Replacements in a minibinder against phosphohistidine phosphatase SixA

The target was phosphohistidine phosphatase SixA from Myxococcia.

Target sequence: MDLFLIRHAIAEERRAGLPDADRQLTDTGRQRFEQMVEGLERGDIRFDRVYTSPWARAVQTAELLAPVNDGKLIATEGLAHSPAPAFFASLEGQTIACVGHEPWMSDTLALLTTGEPDGTWVRFKKGAIAWLRGEPAPASMHLRALWIWKGHQRMQFA

Starting binder sequence: GKSVEVKVIVTDANGKRRRVKARVSSEDGVLEANLPAEADEPGAVVDFSLTPEQLKQILKAFR

In silico complex, binder last:
């Protein structure tokens, strides 16, 4: 499978009286992530399924993938917190996006690529996209790319 | 500091593919990858295609 791990785009800051689950994307976060999606289009990357954490900032990020999503957009609690490899193995689709959160995103990438769940060597910036290919099991996926926004759009580690 | 070269495929904004050497370095234990200036173009897509074994070897180099 091709698995894309996506950290939600830039959201408004935490503040008193705002439930964390309800924090929305900022205009900057939306604009920068739209540029990332343009990069996916240029790379001929299309999803046959998009899964997302149910929190507002993740859902809004997943909705911005619409230009490159040929399938359903599905919210799931399984992406609100650290998923096991079996979660990804249970998903439908061949080219799948999963929108979620740090710190579990870095630890999950480390587990699937190296077999060690310690992702201290990688950081997902908000709106970052990792491309993994292989079987969703420990040390069984190739790291194809980790893309971050920089200027228009750049694909690089960290 | 120390760096490691990795071969990557870069697709430019016009869809042209080429192999380049990227340099991987570590900043406080976090890996960073840099392209050579001539391959560092706006809108370029970089594909590292690192196997689990290759990634582990890179990480070991920065221990």
């Amino acid at each position: 499978m091709d698995l894309f791990l996506i950290r939600h785009a830039i959201a408004e800051e935490r503040r008193a009286g705002l439930p964390d689950a309800d924090r929305q994307l900022t205009d900057t976060g939306r604009q920068r992530f739209e540029q990332m999606v343009e990069g996916l289009e240029r790379g001929d990357i299309r999803f046959d399924r998009v899964y997302t954490s149910p929190w507002a900032r993740a859902v809004q990020t997943a909705e911005l993938l619409a230009p490159v999503n040929d399938g359903k957009l599905i919210a799931t609690e399984g992406l609100a917190h650290s998923p096991a490899p079996a979660f990804f193995a249970s998903l439908e689709g061949q080219t799948i996006a999963c929108v979620g959160h740090e710190p579990w995103m870095s630890d999950t990438l480390a587990l699937l690529t190296t077999g060690e769940p310690d992702g201290t060597w990688v950081r997902f910036k908000k709106g970052a996209i990792a491309w993994l290919r292989g079987e969703p099991a420990p040390a069984s996926m190739h790291l194809r790319a980790l893309w971050i926004w920089k200027g228009h759009q750049r694909m690089q580690f960290a | 500091g120390k760096s490691v070269e990795v071969k990557v495929i870069v697709t430019d904004a016009n869809g042209k593919r080429r192999r380049v050497k990227a340099r991987v370095s570590s900043e406080d234990g976090v890996l960073e990858a840099n392209l050579p200036a001539e391959a560092d173009e706006p809108g370029a897509v970089v594909d590292f295609s690192l196997t689990p074994e290759q990634l582990k070897q890179i990480l070991k180099a920065f221990r």

All structures and outcomes here were predicted by computer, and none was tested experimentally.

The first mutant changed binder aspartate 40 to asparagine, aspartate 47 to threonine, leucine 50 to alanine and leucine 59 to phenylalanine. Predicted binding was much weaker than for the starting design. The aspartates had formed salt bridges with target Arg154 and Arg144, respectively, while Leu50 had rested against target Phe157 and Leu59 against target Trp121. The mutant could not be placed reliably on the target. Removing two charges and reshaping two hydrophobic contacts may all have contributed.

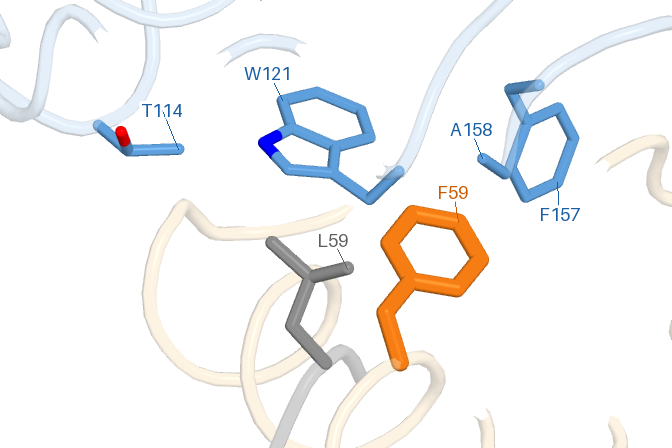
Binder leucine 59 to phenylalanine, with the old side chain in gray, the new one in orange, and target Thr114, Trp121, Phe157 and Ala158 in blue. Here and below, any dashes link polar atoms that lie close in one sampled model; the discussion ignores those that don't recur across predictions.

The next mutant combined binder glutamate 32 to proline, aspartate 47 to glutamate, lysine 56 to glutamate and leucine 59 to methionine. It was strongly disfavored by the calculation, and its binding position was uncertain. Glu32 had only grazed the target, but it sat in a strand beside binder Leu31, whose backbone hydrogen bonded to that of target Trp121. Proline may have distorted this strand. The helix contacts from Lys56 to target Thr114 and from Leu59 to target Trp121 may also have suffered.

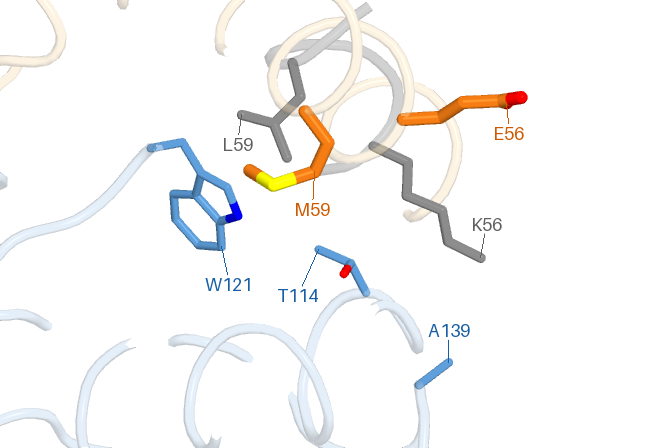
Binder leucine 59 to methionine and lysine 56 to glutamate, overlaid on the earlier pose near target Thr114, Trp121 and Ala139.

Changing binder glutamate 32 to phenylalanine, serine 49 to tyrosine and leucine 50 to serine reduced predicted binding. Ser49 and Leu50 had held a loop against the backbone of target Leu143 and Arg144. No dependable complex emerged, but a small polar serine would plausibly be a poor substitute for leucine against target Phe157.

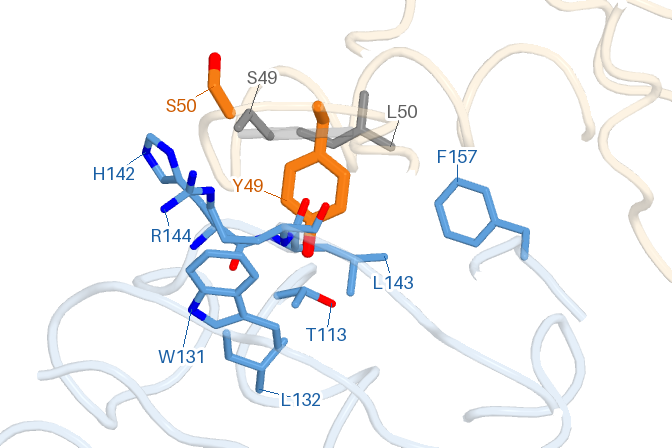
Binder serine 49 to tyrosine and leucine 50 to serine, overlaid on the earlier pose near target His142, Leu143, Arg144 and Phe157.

Another mutant took binder glutamate 32 to tyrosine, aspartate 47 to tyrosine, leucine 50 to tryptophan and proline 52 to tryptophan. Predicted affinity fell. Pro52, at the start of the binder's helix, had nestled against target Thr113, Ala139 and Met141. Large rings may have crowded this region, and tyrosine could not preserve the salt bridge to target Arg144, although the modelled complex was too uncertain to show the cause.

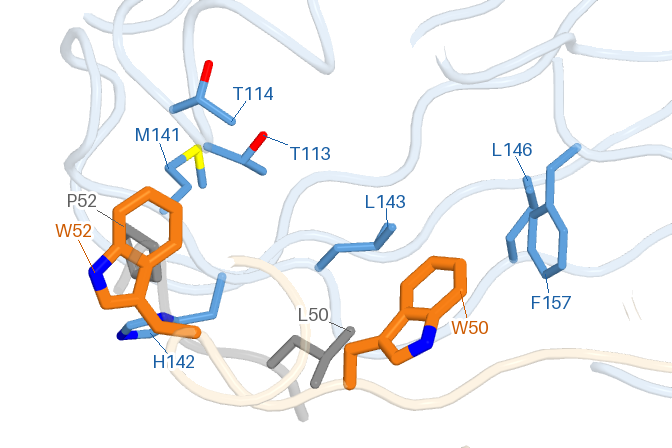
Binder leucine 50 to tryptophan and proline 52 to tryptophan, with target Thr113, Met141, Leu143 and Phe157.

Binder glutamate 41 to valine, aspartate 47 to glutamate and leucine 59 to phenylalanine together gave a predicted loss. Glu41 had made no lasting target contact, and glutamate at 47 kept the charge that paired with target Arg144. A poor fit of phenylalanine against target Trp121 was one possibility, but without a reliable pose the contacts could not settle it.

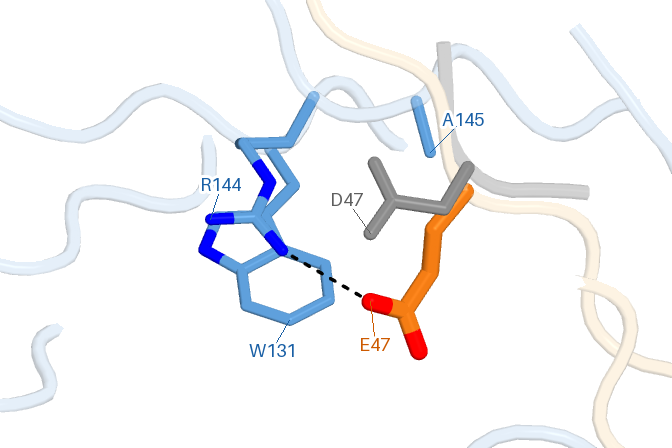
Binder aspartate 47 to glutamate, with target Trp131, Arg144 and Ala145.

With binder alanine 33 to serine and glycine 43 to glutamate, predicted binding was weaker. Ala33 had touched the ring of target Phe157, while Gly43 lay in a loop that skimmed target Arg42 and Gln153. The mutant's placement was unresolved. A hydroxyl may have suited the nonpolar ring poorly, or the loop may have needed glycine's flexibility. The starting design remained the current lead.

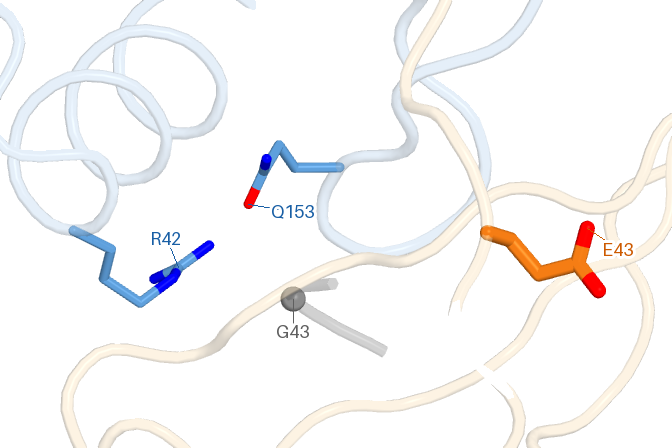
Binder glycine 43 to glutamate, overlaid on the earlier pose near target Arg42 and Gln153.

Next came binder valine 45 to isoleucine and threonine 51 to serine. The result was a large predicted gain, and this mutant became the current lead. From its strand, Val45 had contacted target Trp147, whereas Ile45 also reached Gly39 and Arg42 on a target helix. Ser51 kept the contact with target His142. Nearby, binder Phe48 gained packing against target Leu143 and Arg144 and another hydrogen bond to Arg144, while binder Ser49 lost its backbone bonds to those residues. Isoleucine's extra carbon probably filled spare room, though neither replacement was tested alone.

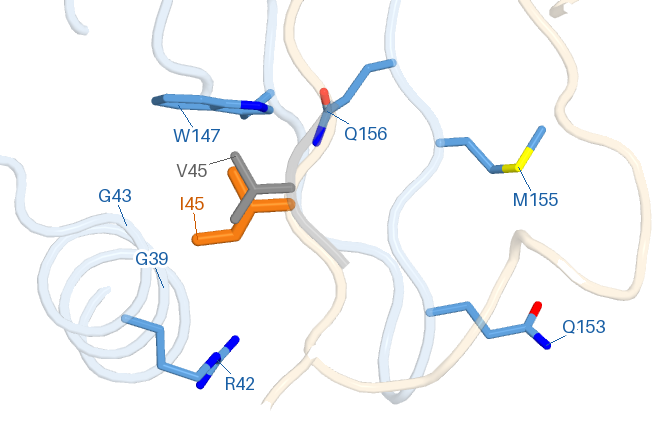
Binder valine 45 to isoleucine, with target Gly39, Arg42 and Trp147.

On that background, binder alanine 33 to valine and leucine 55 to phenylalanine sharply reduced predicted binding. Ala33 had contacted target Phe157, and Leu55 had fitted from the helix against target Thr113, Thr114 and Trp121. A rigid ring may have been too bulky there, but no trustworthy pose was available to confirm it.

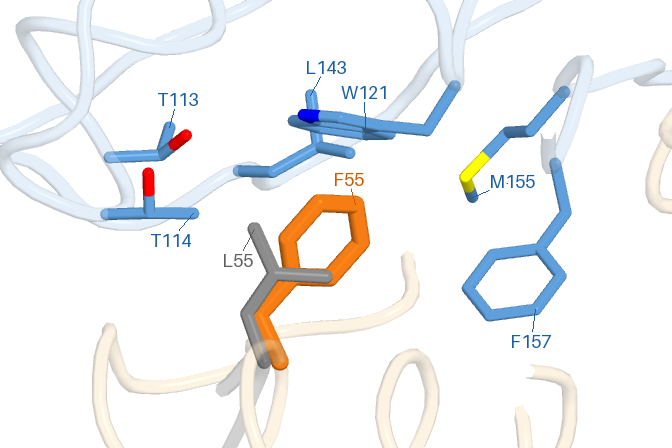
Binder leucine 55 to phenylalanine, with target Thr113, Thr114, Trp121 and Phe157.

The following mutant carried binder glutamate 32 to histidine, alanine 33 to isoleucine, aspartate 40 to asparagine and aspartate 47 to glutamate. Predicted affinity rose, and all four replacements entered the current lead. Where Glu32 had hardly touched the target, His32 lay against target Ala158 and hydrogen bonded to its backbone. Asp40 had by then only a marginal contact with target Arg154, whereas Asn40 hydrogen bonded to both Arg154 and Gln156. Glu47 retained the packing on target Trp131 and the salt bridge with target Arg144. The new hydrogen bonds may explain the gain. Ile33 stayed against target Phe157, so a branched side chain could fit there, which cast more suspicion on binder Phe55 in the preceding mutant.

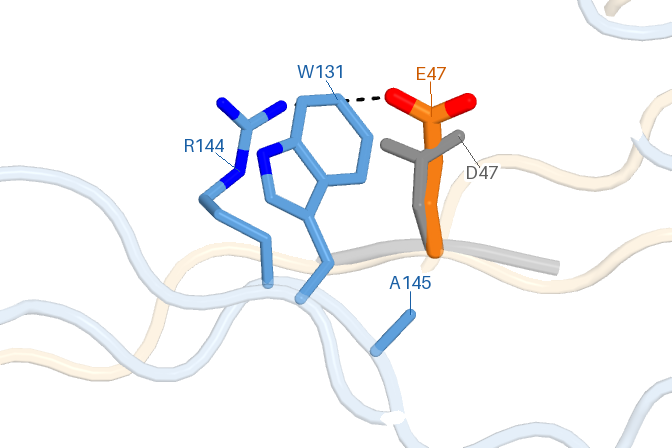
Binder aspartate 47 to glutamate, beside target Trp131, Arg144 and Ala145.

Binder proline 42 to aspartate and alanine 44 to valine, both in one loop, produced a large predicted loss. Asp42 kept proline's contact with target His152 and added a hydrogen bond to it, while Val44, like alanine, only brushed the target around Gln153 and Arg154. These contacts did not explain the loss.

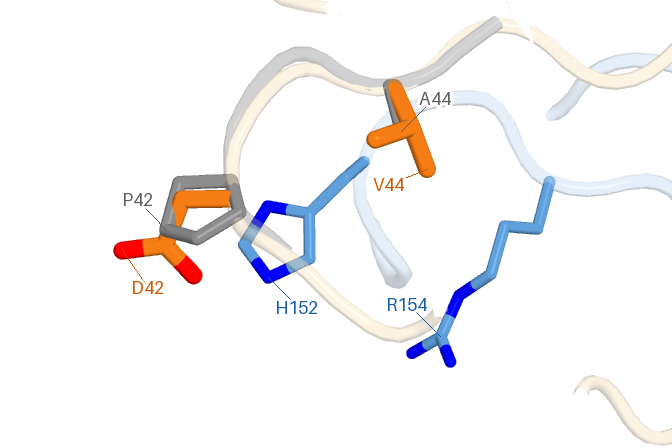
Binder alanine 44 to valine and proline 42 to aspartate, with target His152 and Arg154.

Pairing binder alanine 39 to isoleucine with proline 42 to aspartate left predicted binding essentially unchanged, so the current lead was kept. Neither residue at 39 engaged the target consistently, and Asp42 rested on target His152 as proline had. Aspartate therefore seemed tolerable at 42, at least in this combination.

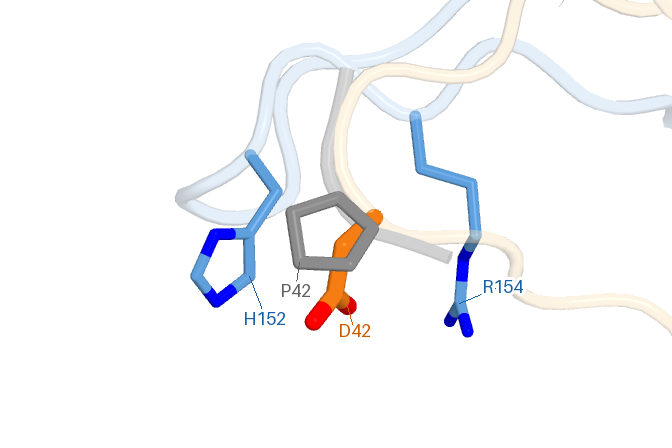
Binder proline 42 to aspartate, with target His152 and Arg154.

A mutant with binder alanine 44 to glutamine, glutamate 47 to methionine and leucine 50 to alanine was heavily disfavored by the calculation. It had no well-defined binding position. Methionine removed the charge that had paired with target Arg144. Alanine could in principle keep the backbone bond from Leu50 to target Leu143, but the larger side chain may have helped hold that loop in place.

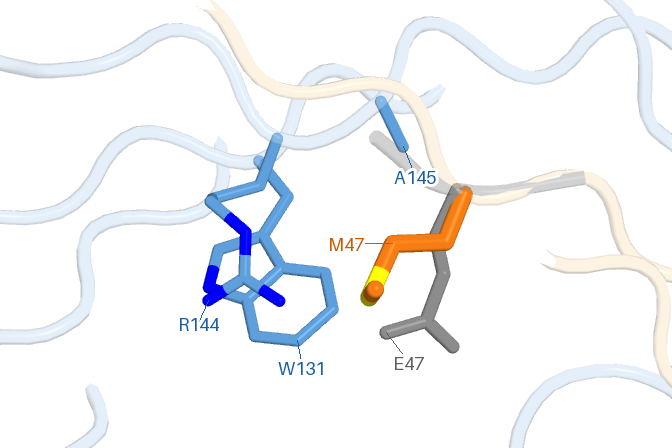
Binder glutamate 47 to methionine, overlaid on the earlier pose near target Trp131, Arg144 and Ala145.

Binder glycine 29 to threonine, phenylalanine 48 to lysine, proline 52 to alanine and lysine 56 to glutamate were then combined. Predicted affinity fell steeply, and the complex was poorly defined. Phe48 had lain against target Leu143, Arg144, Ala145 and Phe157, a largely nonpolar patch where lysine's charge would probably be costly. Altering Pro52 and Lys56 may also have loosened the helix from target Thr113 and Thr114. Gly29 had made only glancing contact.

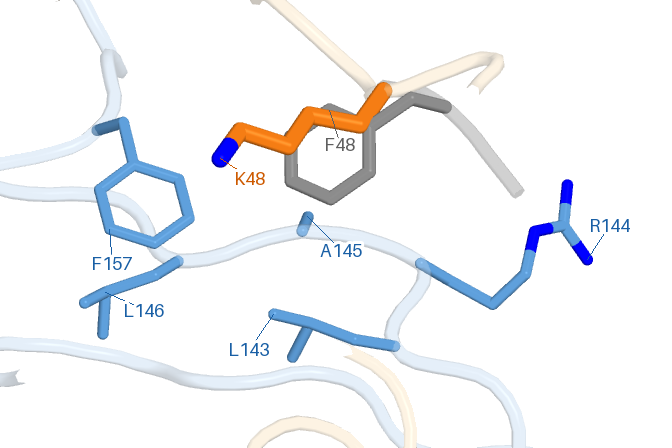
Binder phenylalanine 48 to lysine, overlaid on the earlier pose near target Leu143, Arg144, Ala145 and Phe157.

With binder leucine 31 to lysine, glutamate 41 to isoleucine, alanine 44 to histidine and phenylalanine 48 to methionine, predicted binding was far weaker. No credible pose was found. Glu41 and Ala44 had been peripheral, so the likelier causes were a charge replacing Leu31 against target Trp121 and a flexible chain replacing the broad Phe48 ring against target Leu143 and Phe157.

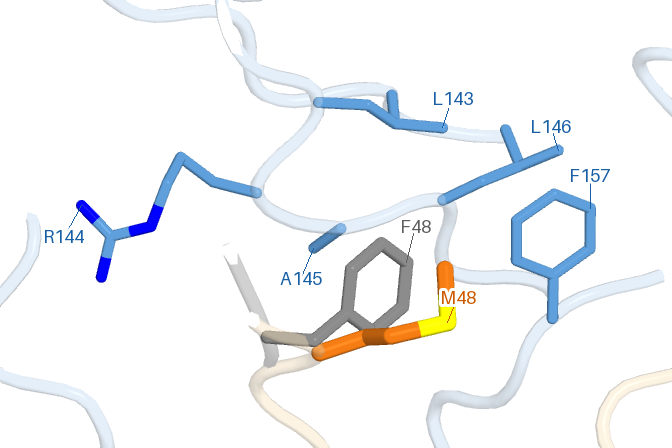
Binder phenylalanine 48 to methionine, overlaid on the earlier pose near target Leu143, Arg144, Ala145 and Phe157.

Changing binder asparagine 34 to histidine, alanine 44 to valine and serine 49 to aspartate improved predicted binding, making this mutant the current lead. Asp49 kept serine's hydrogen bond to target His142 and added packing against target Arg144, whose positive charge may have suited an acidic neighbor. Position 34 still had no stable target contact, and Val44 remained at the fringe. Asp49 was thus the most plausible contributor, though it was not isolated. Val44 had earlier accompanied a large predicted loss, suggesting that context mattered.

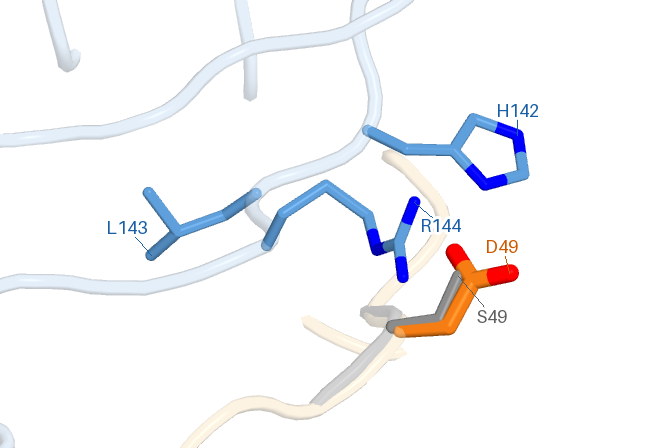
Binder serine 49 to aspartate, with target His142, Leu143 and Arg144.

Binder leucine 31 to methionine with asparagine 40 to phenylalanine greatly reduced predicted binding. Met31 kept both the backbone bond and the packing with target Trp121. Phe40 leaned on target Arg154, which Asn40 only grazed in the current lead, and binder Pro52 gained contact with target His142. However, the hydrogen bonds from binder His32 to target Ala158 and from binder Gly43 to target Arg42 disappeared. Small shifts across the interface may have outweighed the added packing.

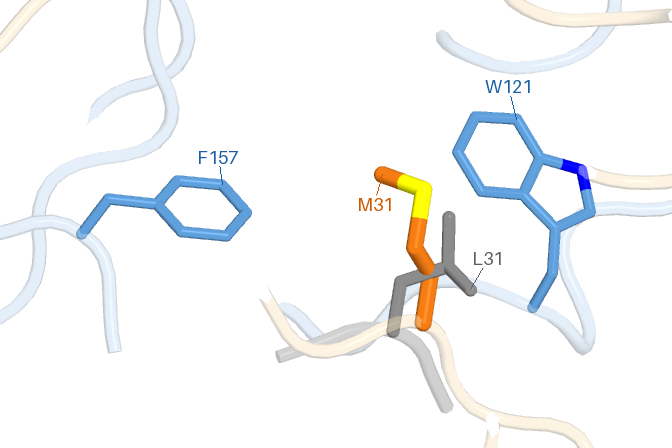
Binder leucine 31 to methionine, with target Trp121 and Phe157.

Binder valine 30 to leucine and leucine 59 to lysine gave a large predicted loss. Val30 had contacted target Arg123, and Leu30 also reached target Trp121 and Val122. Lys59 still lay against Trp121, but binder His32 again lost its hydrogen bond to target Ala158. The larger Leu30 may have displaced its strand, or lysine may have been a poorer partner than leucine for the tryptophan ring.

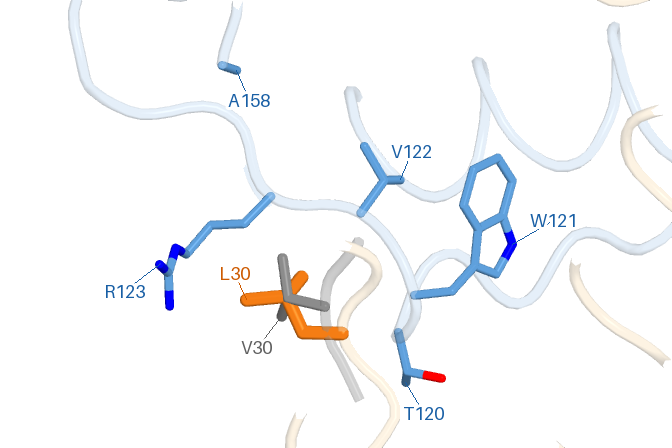
Binder valine 30 to leucine, with target Trp121, Val122, Arg123 and Ala158.

The best design overall carried binder His32, Ile33, His34, Asn40, Val44, Ile45, Glu47, Asp49 and Ser51. Its predicted binding was much stronger than that of the starting design, and its interface was modelled with confidence.

Final binder sequence: GKSVEVKVIVTDANGKRRRVKARVSSEDGVLHIHLPAEANEPGVIVEFDLSPEQLKQILKAFR

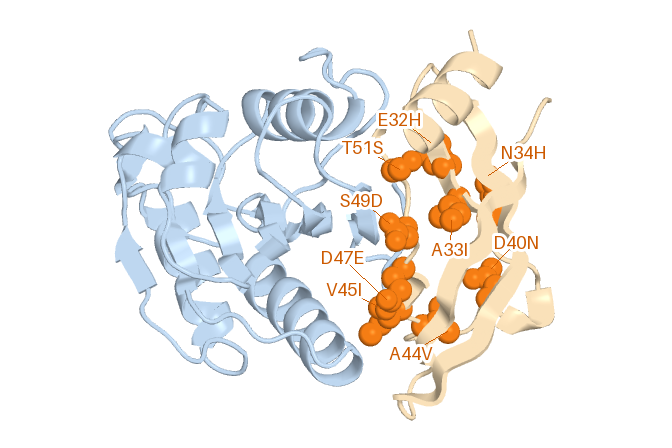
The whole final complex, with the target in pale blue, the binder in pale orange and the side chains that differ from the start as orange spheres.

Against this target, the predictions favored closely fitted hydrophobic side chains supported by backbone hydrogen bonds to target Trp121, Leu143 and Arg144. On the binder, that meant Phe48 against target Leu143 and Phe157, Ile45 between target Trp147 and the neighboring helix, Ile33 on target Phe157, Pro52 by target Thr113 and Met141, and leucines at 31, 55 and 59 around target Trp121. Around these, the favored designs had an acid at binder position 47 paired with target Arg144, Asp49 bonded to target His142, and His32 bonded to the backbone of target Ala158.

The calculation disfavored every mutant that removed the charge at binder position 47, replaced Phe48, Pro52 or Lys56, or exchanged a leucine at 31, 50, 55 or 59, even for another hydrophobic residue. Because replacements always came in groups, these warnings apply most firmly to the combinations tried. Extra contacts at the rim did not reliably improve predicted binding, particularly when existing hydrogen bonds were lost.